# Fitting a nanobody to an AsnC/Lrp ligand-binding domain

How can one binder suit a surface that is partly greasy and partly charged? The target is an AsnC/Lrp ligand-binding domain-containing transcription regulator from Nitrososphaeria. Its site runs from a helix bearing Pro61 and Leu62 through a loop into a strand, mixing nonpolar side chains with acids, exposed backbone and nearby Lys14.

All structures and binding outcomes here are computed, not measured.

Target: MSEAYVLLNVNYKKQSSVIDQIKLLSTVKAVKSVYGIYDLVVIFESDNLQQVKSEIDEKLPLIDGIENMTTLISVS

Starting nanobody: DVQLQESGGGLVQAGGSLRLSCAASGSVSDMDVLGWWRQAPGKEREFVARITSSGDILLADSVKGRFTISIDSAENTLALQMNRLKPEDTAVYYCFAERSDDYWGQGTQVTVSS

A model of the two together, with the target as the first chain:
């Protein structure tokens, strides 16, 4: 199992829609609203790291309302 | 059915600038997403920048502050202004459009020499 964390800033008017679309991604384990510099933390988990990377790089950017994203991949 | 054609690629010295354009056969205003991805030799295709129909812009961390994405509705084109280019920006750049289907251009080579 590989895990990745994506930190997002979202347009506040679109946050519910963004969360709903993120949850449709097959490798997403959880989406959490957070307090601080970022608005959401998205947790990806899969046996297939390539699929996780593909969803982060090719599907996540397509969601309207995401204004910033930063990816952290677990190294241990 | 939408056809996309990139132009503006080429060879440039590090620190230089290029402007990529993407012409569309269909109206760019009808697309939900317009954007740019790139693929360097031996690497997976990676996100560069996109703009949505509501005007929200997202840039990859590696290009923030250097690249600007824009739409010219009168010319029906998507543009990518690339400034302060680095050798790491060397890649084939693909124009992308999405509504119900995904549409990709053929790609244009950008080469940044040191």
């Amino acid at each position: 199992m590989s895990e990745a964390y994506v930190l997002l800033n979202v347009n506040y008017k679109k946050q519910s829609s963004v969360i709903d679309q993120i949850k449709l991604l097959s490798t997403v384990k959880a989406v959490k609203s957070v307090y601080g510099i970022y608005d959401l933390v998205v947790i990806f988990e899969s046996d297939n790291l390539q699929q996780v990377k593909s969803e982060i790089d090719e599907k996540l950017p397509l969601i309207d309302g995401i204004e910033n994203m930063t990816t952290l991949i677990s190294v241990s | 059915d939408v056809q996309l054609q990139e132009s503006g690629g080429g060879l440039v010295q590090a620190g230089g600038s290029l402007r990529l354009s993407c012409a569309a056969s269909g109206s760019v205003s009808d697309m939900d997403v317009l954007g740019w991805w790139r693929q360097a030799p031996g690497k997976e295709r990676e996100f560069v920048a996109r703009i949505t129909s509501s005007g929200d812009i997202l840039l990859a961390d590696s290009v923030k502050g250097r690249f600007t994405i824009s739409i010219d509705s009168a010319e029906n084109t998507l543009a990518l202004q690339m400034n302060r280019l680095k050798p790491e920006d060397t890649a084939v750049y693909y124009c992308f459009a999405e509504r119900s289907d995904d549409y990709w251009g053929q790609g244009t080579q950008v080469t940044v020499s040191s």

Numbering is sequential along each chain, with no antibody scheme. Each step is compared with the parent sequence, the best design up to that point.

## Step 1

With isoleucine in place of the binder's Leu58, does predicted binding drop?

Result: Yes, steeply. Leu58, in CDR2, rests against target Pro61, Ile66, Glu67 and Asn68, whereas the variant has no reliable placement. Isoleucine is equally greasy but branches nearer the backbone, so shape probably matters. The parent sequence stays.

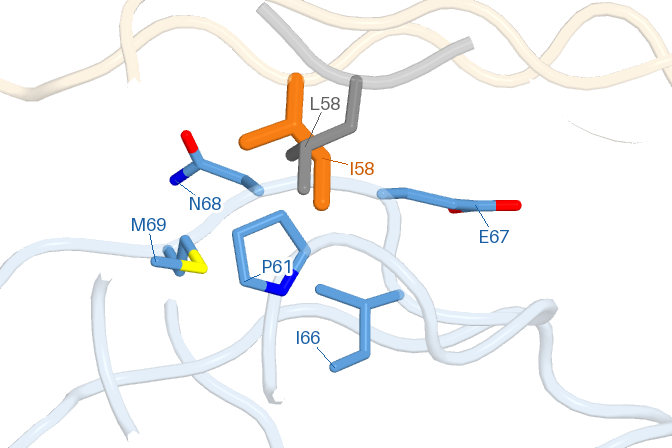
Isoleucine (orange) in place of Leu58 (gray), with target residues (blue) including Pro61 and Ile66. In every panel, a dashed line is a polar contact in that particular model; only those that persist from model to model count as bonds in the text.

## Step 2

What does isoleucine in place of the binder's Ser54 do to the modelled interaction?

Result: It loosens it greatly, and the mutation is dropped. This CDR2 serine hydrogen-bonds to target Lys14 and Asp64. Isoleucine has no hydroxyl to offer them, which may explain why no credible complex emerges.

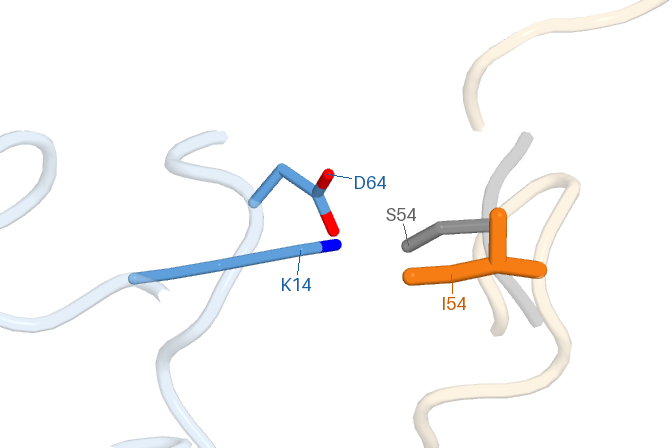
Isoleucine in place of Ser54, with target Lys14 and Asp64.

## Step 3

Does phenylalanine in place of the binder's Leu58 reduce the predicted hold?

Result: Yes, severely, so leucine stays. The variant cannot be placed with confidence. A rigid ring may fit poorly where leucine nestles between target Pro61 and the strand.

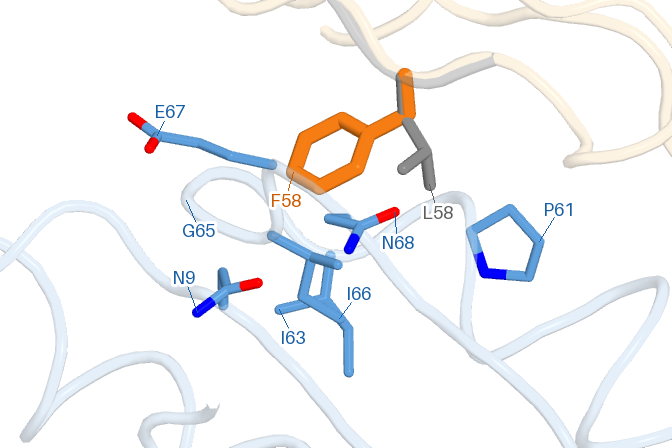
Phenylalanine in place of Leu58, overlaid on the parent pose, with target Pro61, Ile66 and Asn68.

## Step 4

With valine in place of the binder's Arg50, is predicted binding stronger or weaker?

Result: Much weaker, and the mutation is discarded. Arg50, in CDR2, lies against target Pro61 and hydrogen-bonds to the backbone of Pro61, Ile63 and Ile66. Short, nonpolar valine cannot supply those bonds, and its docking is uncertain.

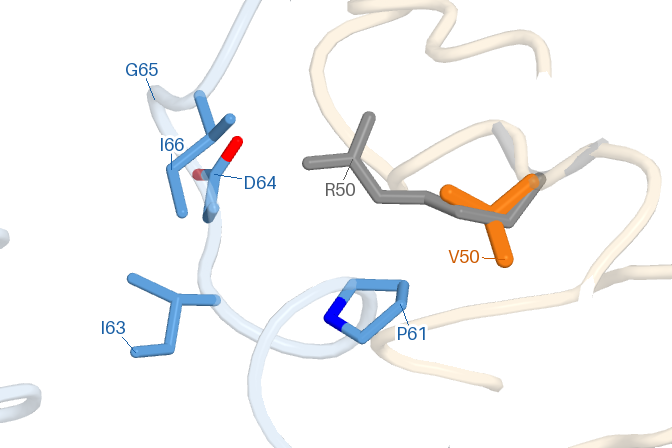
Valine in place of Arg50, overlaid on the parent pose, with target Pro61, Ile63 and Ile66.

## Step 5

Does computed binding fall with lysine in place of the binder's Arg50?

Result: Yes, sharply, so arginine stays. Lysine keeps the positive charge but yields no dependable pose. The target's backbone oxygens probably need arginine's broad, flat array of hydrogen-bond donors.

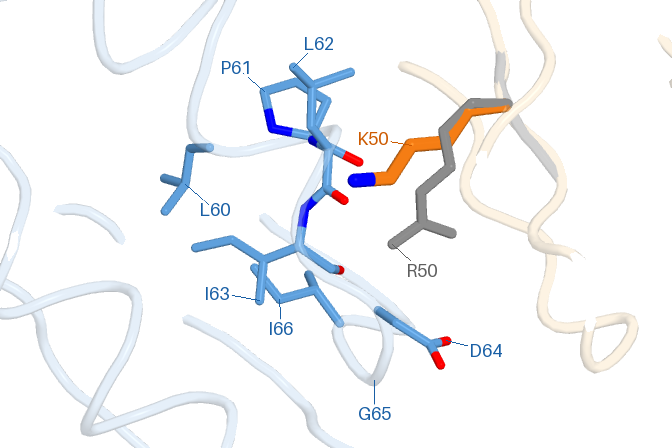
Lysine in place of Arg50, overlaid on the parent pose, with target Pro61, Ile63 and Ile66.

## Step 6

How does phenylalanine in place of the binder's Arg50 affect the predicted interaction?

Result: It loosens it badly and is rejected. No convincing arrangement appears. A ring could cover target Pro61 but cannot donate arginine's hydrogen bonds, so bulk alone seems insufficient.

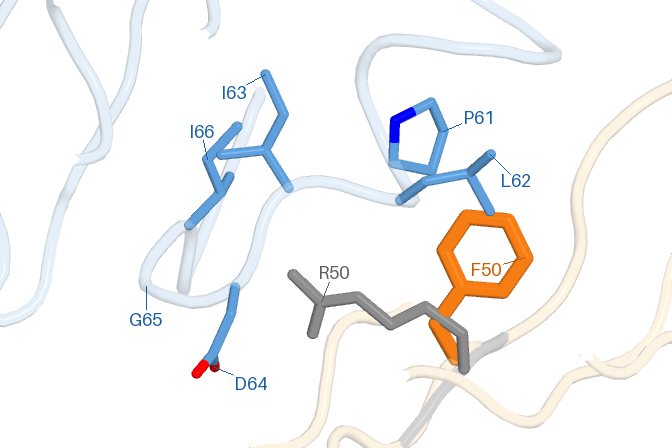
Phenylalanine in place of Arg50, overlaid on the parent pose, with target Pro61, Ile63 and Ile66.

## Step 7

Is the modelled hold reduced by tyrosine in place of the binder's Ser54?

Result: Yes, greatly, so serine stays. The complex becomes uncertain. Tyrosine has a hydroxyl, but probably carries it too far out to link target Lys14 and Asp64 as serine does.

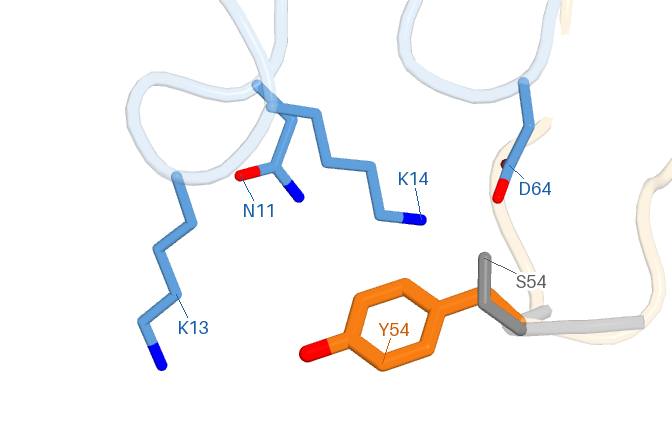
Tyrosine in place of Ser54, with target residues including Lys14 and Asp64.

## Step 8

Stronger or weaker: what is predicted for serine in place of the binder's Asp56?

Result: Stronger, and this becomes the parent sequence. Asp56, in CDR2, forms a salt bridge with target Lys14 but sits close to the like charges of Asp64 and Glu67. Serine only grazes the target from Asp64 to Glu67, and binder Trp37 loses its packing against Pro61. Relief from repulsion apparently outweighs these losses.

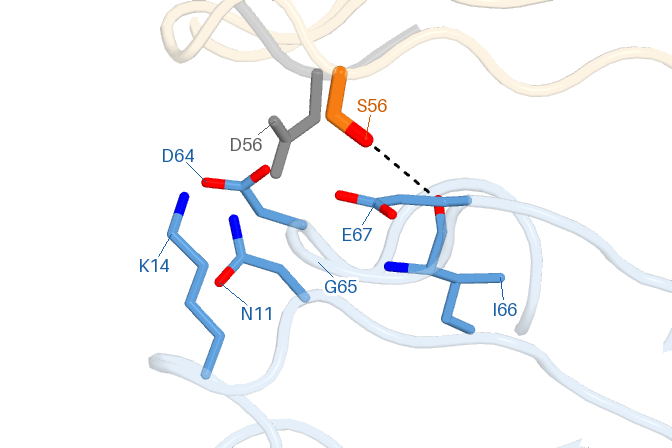
Serine in place of Asp56, with target residues including Lys14, Asp64 and Glu67.

## Step 9

With threonine in place of the binder's Ser54, does predicted binding drop?

Result: No, it holds steady, and serine is retained. Threonine preserves the hydrogen bonds to target Lys14 and Asp64 and also leans against Asp64, while binder Phe47 gains contact with Met69. A hydroxyl near the backbone seems to be what counts.

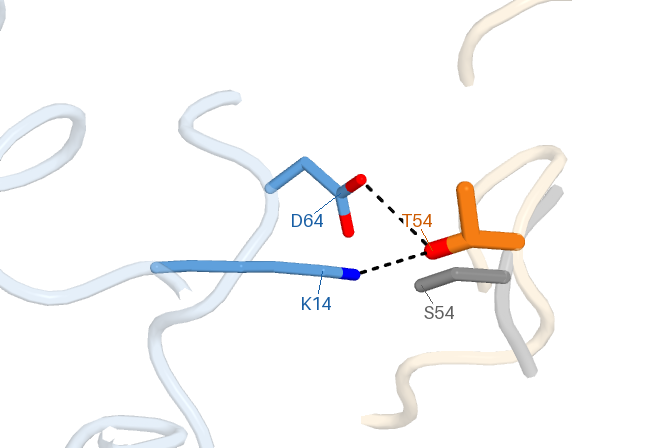
Threonine in place of Ser54, with target Lys14 and Asp64.

## Step 10

What does arginine in place of the binder's Asp101 do to the computed interaction?

Result: It tightens it, and the mutation is carried forward. Neither residue at this CDR3 position makes lasting contact with the target, so contacts do not explain the gain. Long-range attraction to the acidic site is one possibility.

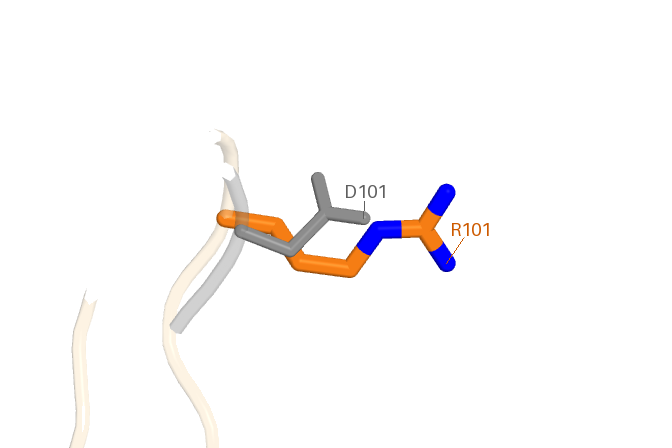
Arginine in place of Asp101, with no target residue close enough to draw.

## Step 11

Does glutamate in place of the binder's Ile57 weaken the predicted hold?

Result: No, it is about the same, and isoleucine stays. Both side chains at this CDR2 position merely brush target Ile66 and Glu67. Binder Ser56 gains a hydrogen bond to the Ile66 backbone and Leu58 reaches Met69, without evident benefit.

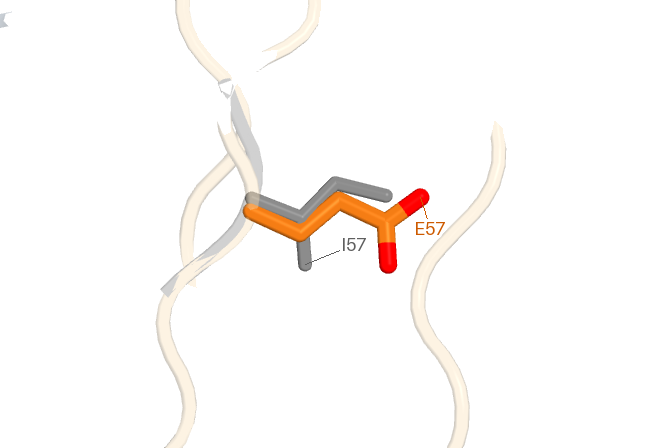
Glutamate in place of Ile57, with no target residue close enough to draw.

## Step 12

Is modelled binding stronger or weaker with isoleucine in place of the binder's Met31?

Result: Far weaker, so methionine stays. Neither residue touches the target consistently, and binder Ser56 even gains a hydrogen bond to the backbone of target Ile66. The contacts leave this loss unexplained, though Met31 may support the shape of CDR1.

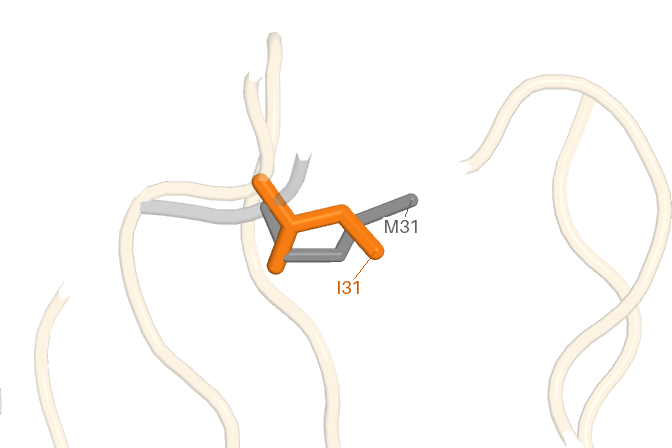
Isoleucine in place of Met31, with no target residue close enough to draw.

## Step 13

With glutamine in place of the binder's Ser56 and methionine in place of its Leu58, does predicted binding fall?

Result: Yes, steeply, and both mutations are dropped. Glutamine presses against target Gly65, where serine makes only glancing contact. Methionine keeps leucine's partners and adds Met69. The extra contact does not explain the loss, and neither mutation can be blamed separately.

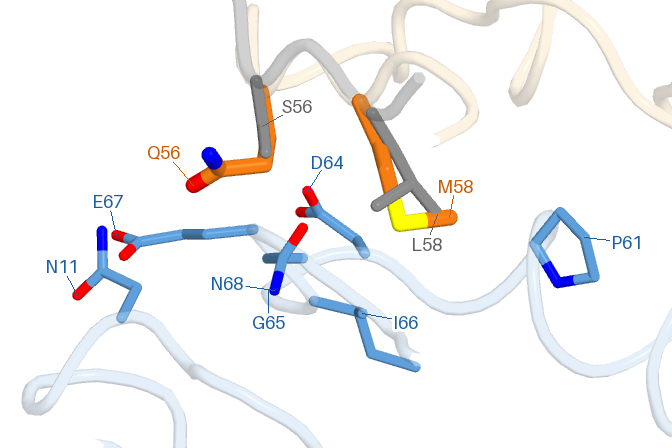
Glutamine in place of Ser56 and methionine in place of Leu58, with target residues including Pro61, Gly65 and Ile66.

## Step 14

How does the computed interaction respond to glycine in place of the binder's Ser56?

Result: It holds about level, and serine stays. Glycine gives up serine's faint contacts, and binder Val33 loses touch with target Leu62. This suggests that step 8 gains more from removing aspartate than from adding serine.

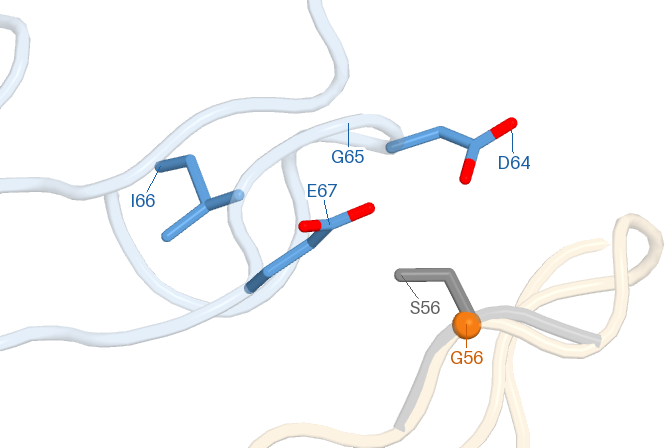
Glycine in place of Ser56, with target Asp64, Gly65, Ile66 and Glu67.

## Step 15

Does asparagine in place of the binder's Arg50 lessen the predicted hold?

Result: Yes, drastically, so arginine remains. The variant has no trustworthy pose. Asparagine can donate hydrogen bonds but is probably too short to span the backbone of target Pro61, Ile63 and Ile66.

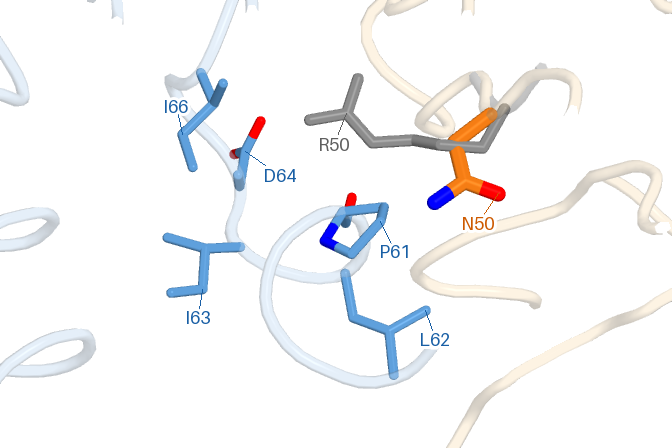
Asparagine in place of Arg50, overlaid on the parent pose, with target Pro61, Ile63 and Ile66.

## Step 16

Does lysine in place of the binder's Ile57 make predicted binding stronger or weaker?

Result: Neither; it is about equal, and the parent sequence stands. Lysine skims target Ile66 and Glu67 just as isoleucine does. With either charge tolerated, this side chain probably contributes little to the interface.

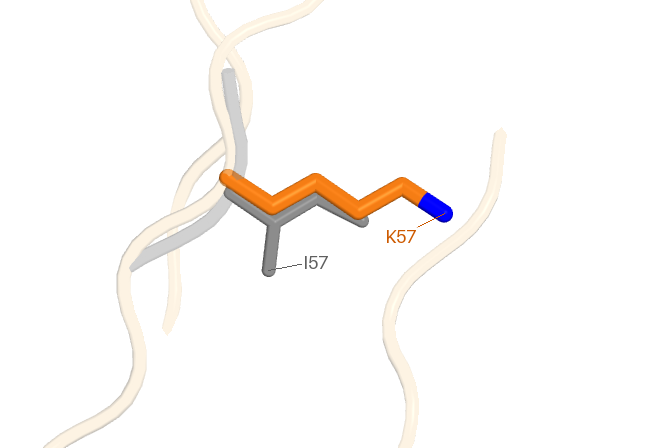
Lysine in place of Ile57, with no target residue close enough to draw.

## Step 17

With leucine in place of the binder's Phe96 and tyrosine in place of its Glu98, does modelled binding drop?

Result: No, it climbs, and both CDR3 mutations are kept. Before, Phe96 covers target Leu62 while Glu98 hardly reaches it. Afterwards, Tyr98 covers it and Leu96 makes only light contact. Binder Trp37 also regains its packing against Pro61. A ring plausibly suits greasy Leu62 better than an acid does, but the credit belongs to the pair.

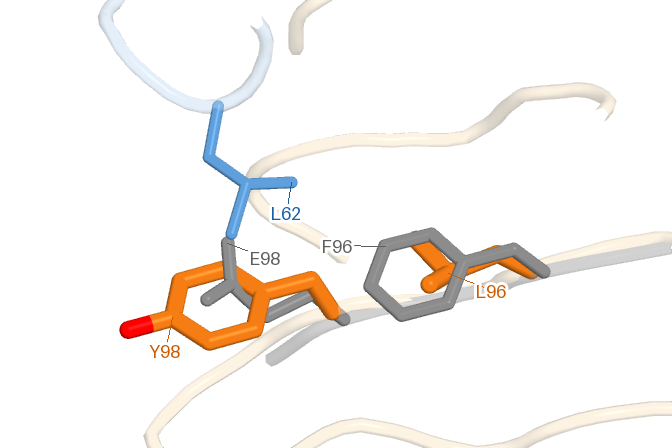
Leucine in place of Phe96 and tyrosine in place of Glu98, with target Leu62.

## Step 18

What do threonine in place of the binder's Leu58 and phenylalanine in place of its Tyr98 do to the predicted interaction?

Result: They loosen it greatly, and neither is kept. No reliable complex forms. Threonine is smaller and more polar than the leucine beside target Pro61 and Ile66, while phenylalanine removes the hydroxyl from the ring at Leu62. Earlier steps make position 58 the likelier cause, but the effects are not separated.

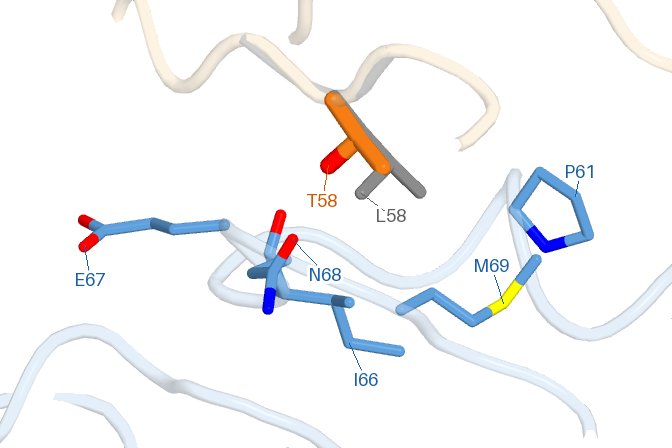
Threonine in place of Leu58, overlaid on the parent pose, with target residues including Pro61, Ile66 and Asn68.

## The best design

The design from step 17 is the best overall, carrying Ser56, Leu96, Tyr98 and Arg101. Its predicted binding is far better than that of the start, and its interface is modelled with moderate confidence.

Final nanobody: DVQLQESGGGLVQAGGSLRLSCAASGSVSDMDVLGWWRQAPGKEREFVARITSSGSILLADSVKGRFTISIDSAENTLALQMNRLKPEDTAVYYCLAYRSRDYWGQGTQVTVSS

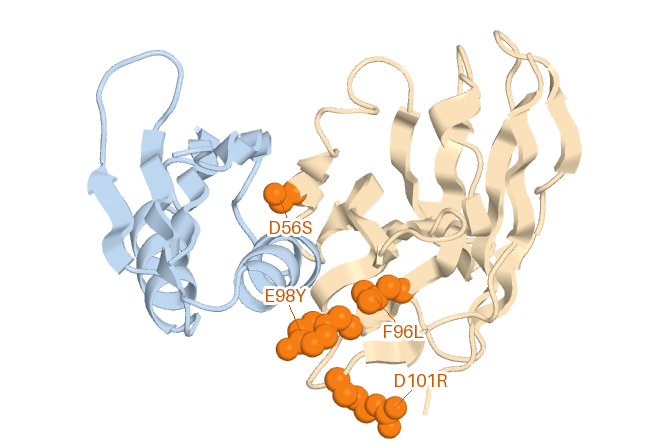
The final complex, with the target pale blue, the binder pale orange and the changed side chains as orange spheres.

## What this target wants

The predictions favor a precise CDR2. The binder needs arginine at 50 for the target's exposed backbone, serine or threonine at 54 for Lys14 and Asp64, and leucine at 58 against Pro61 and the strand. Position 56 does best small and uncharged, while 57 is permissive. In CDR3, the predictions favor Leu96 paired with Tyr98 at target Leu62, and arginine over aspartate at 101.

Other binder contacts are modelled but never varied. Val33, Trp37 and Phe47 cover the target's Pro61–Leu62 patch, and Arg45 pairs with its Glu58. Binder Thr52, Asp61 and Lys64 hydrogen-bond to target Asp64, Thr70 and Asn68, respectively.

The predictions argue against aspartate at 56, large side chains at 54, isoleucine at 31, and replacing Arg50 or Leu58, even with close chemical relatives.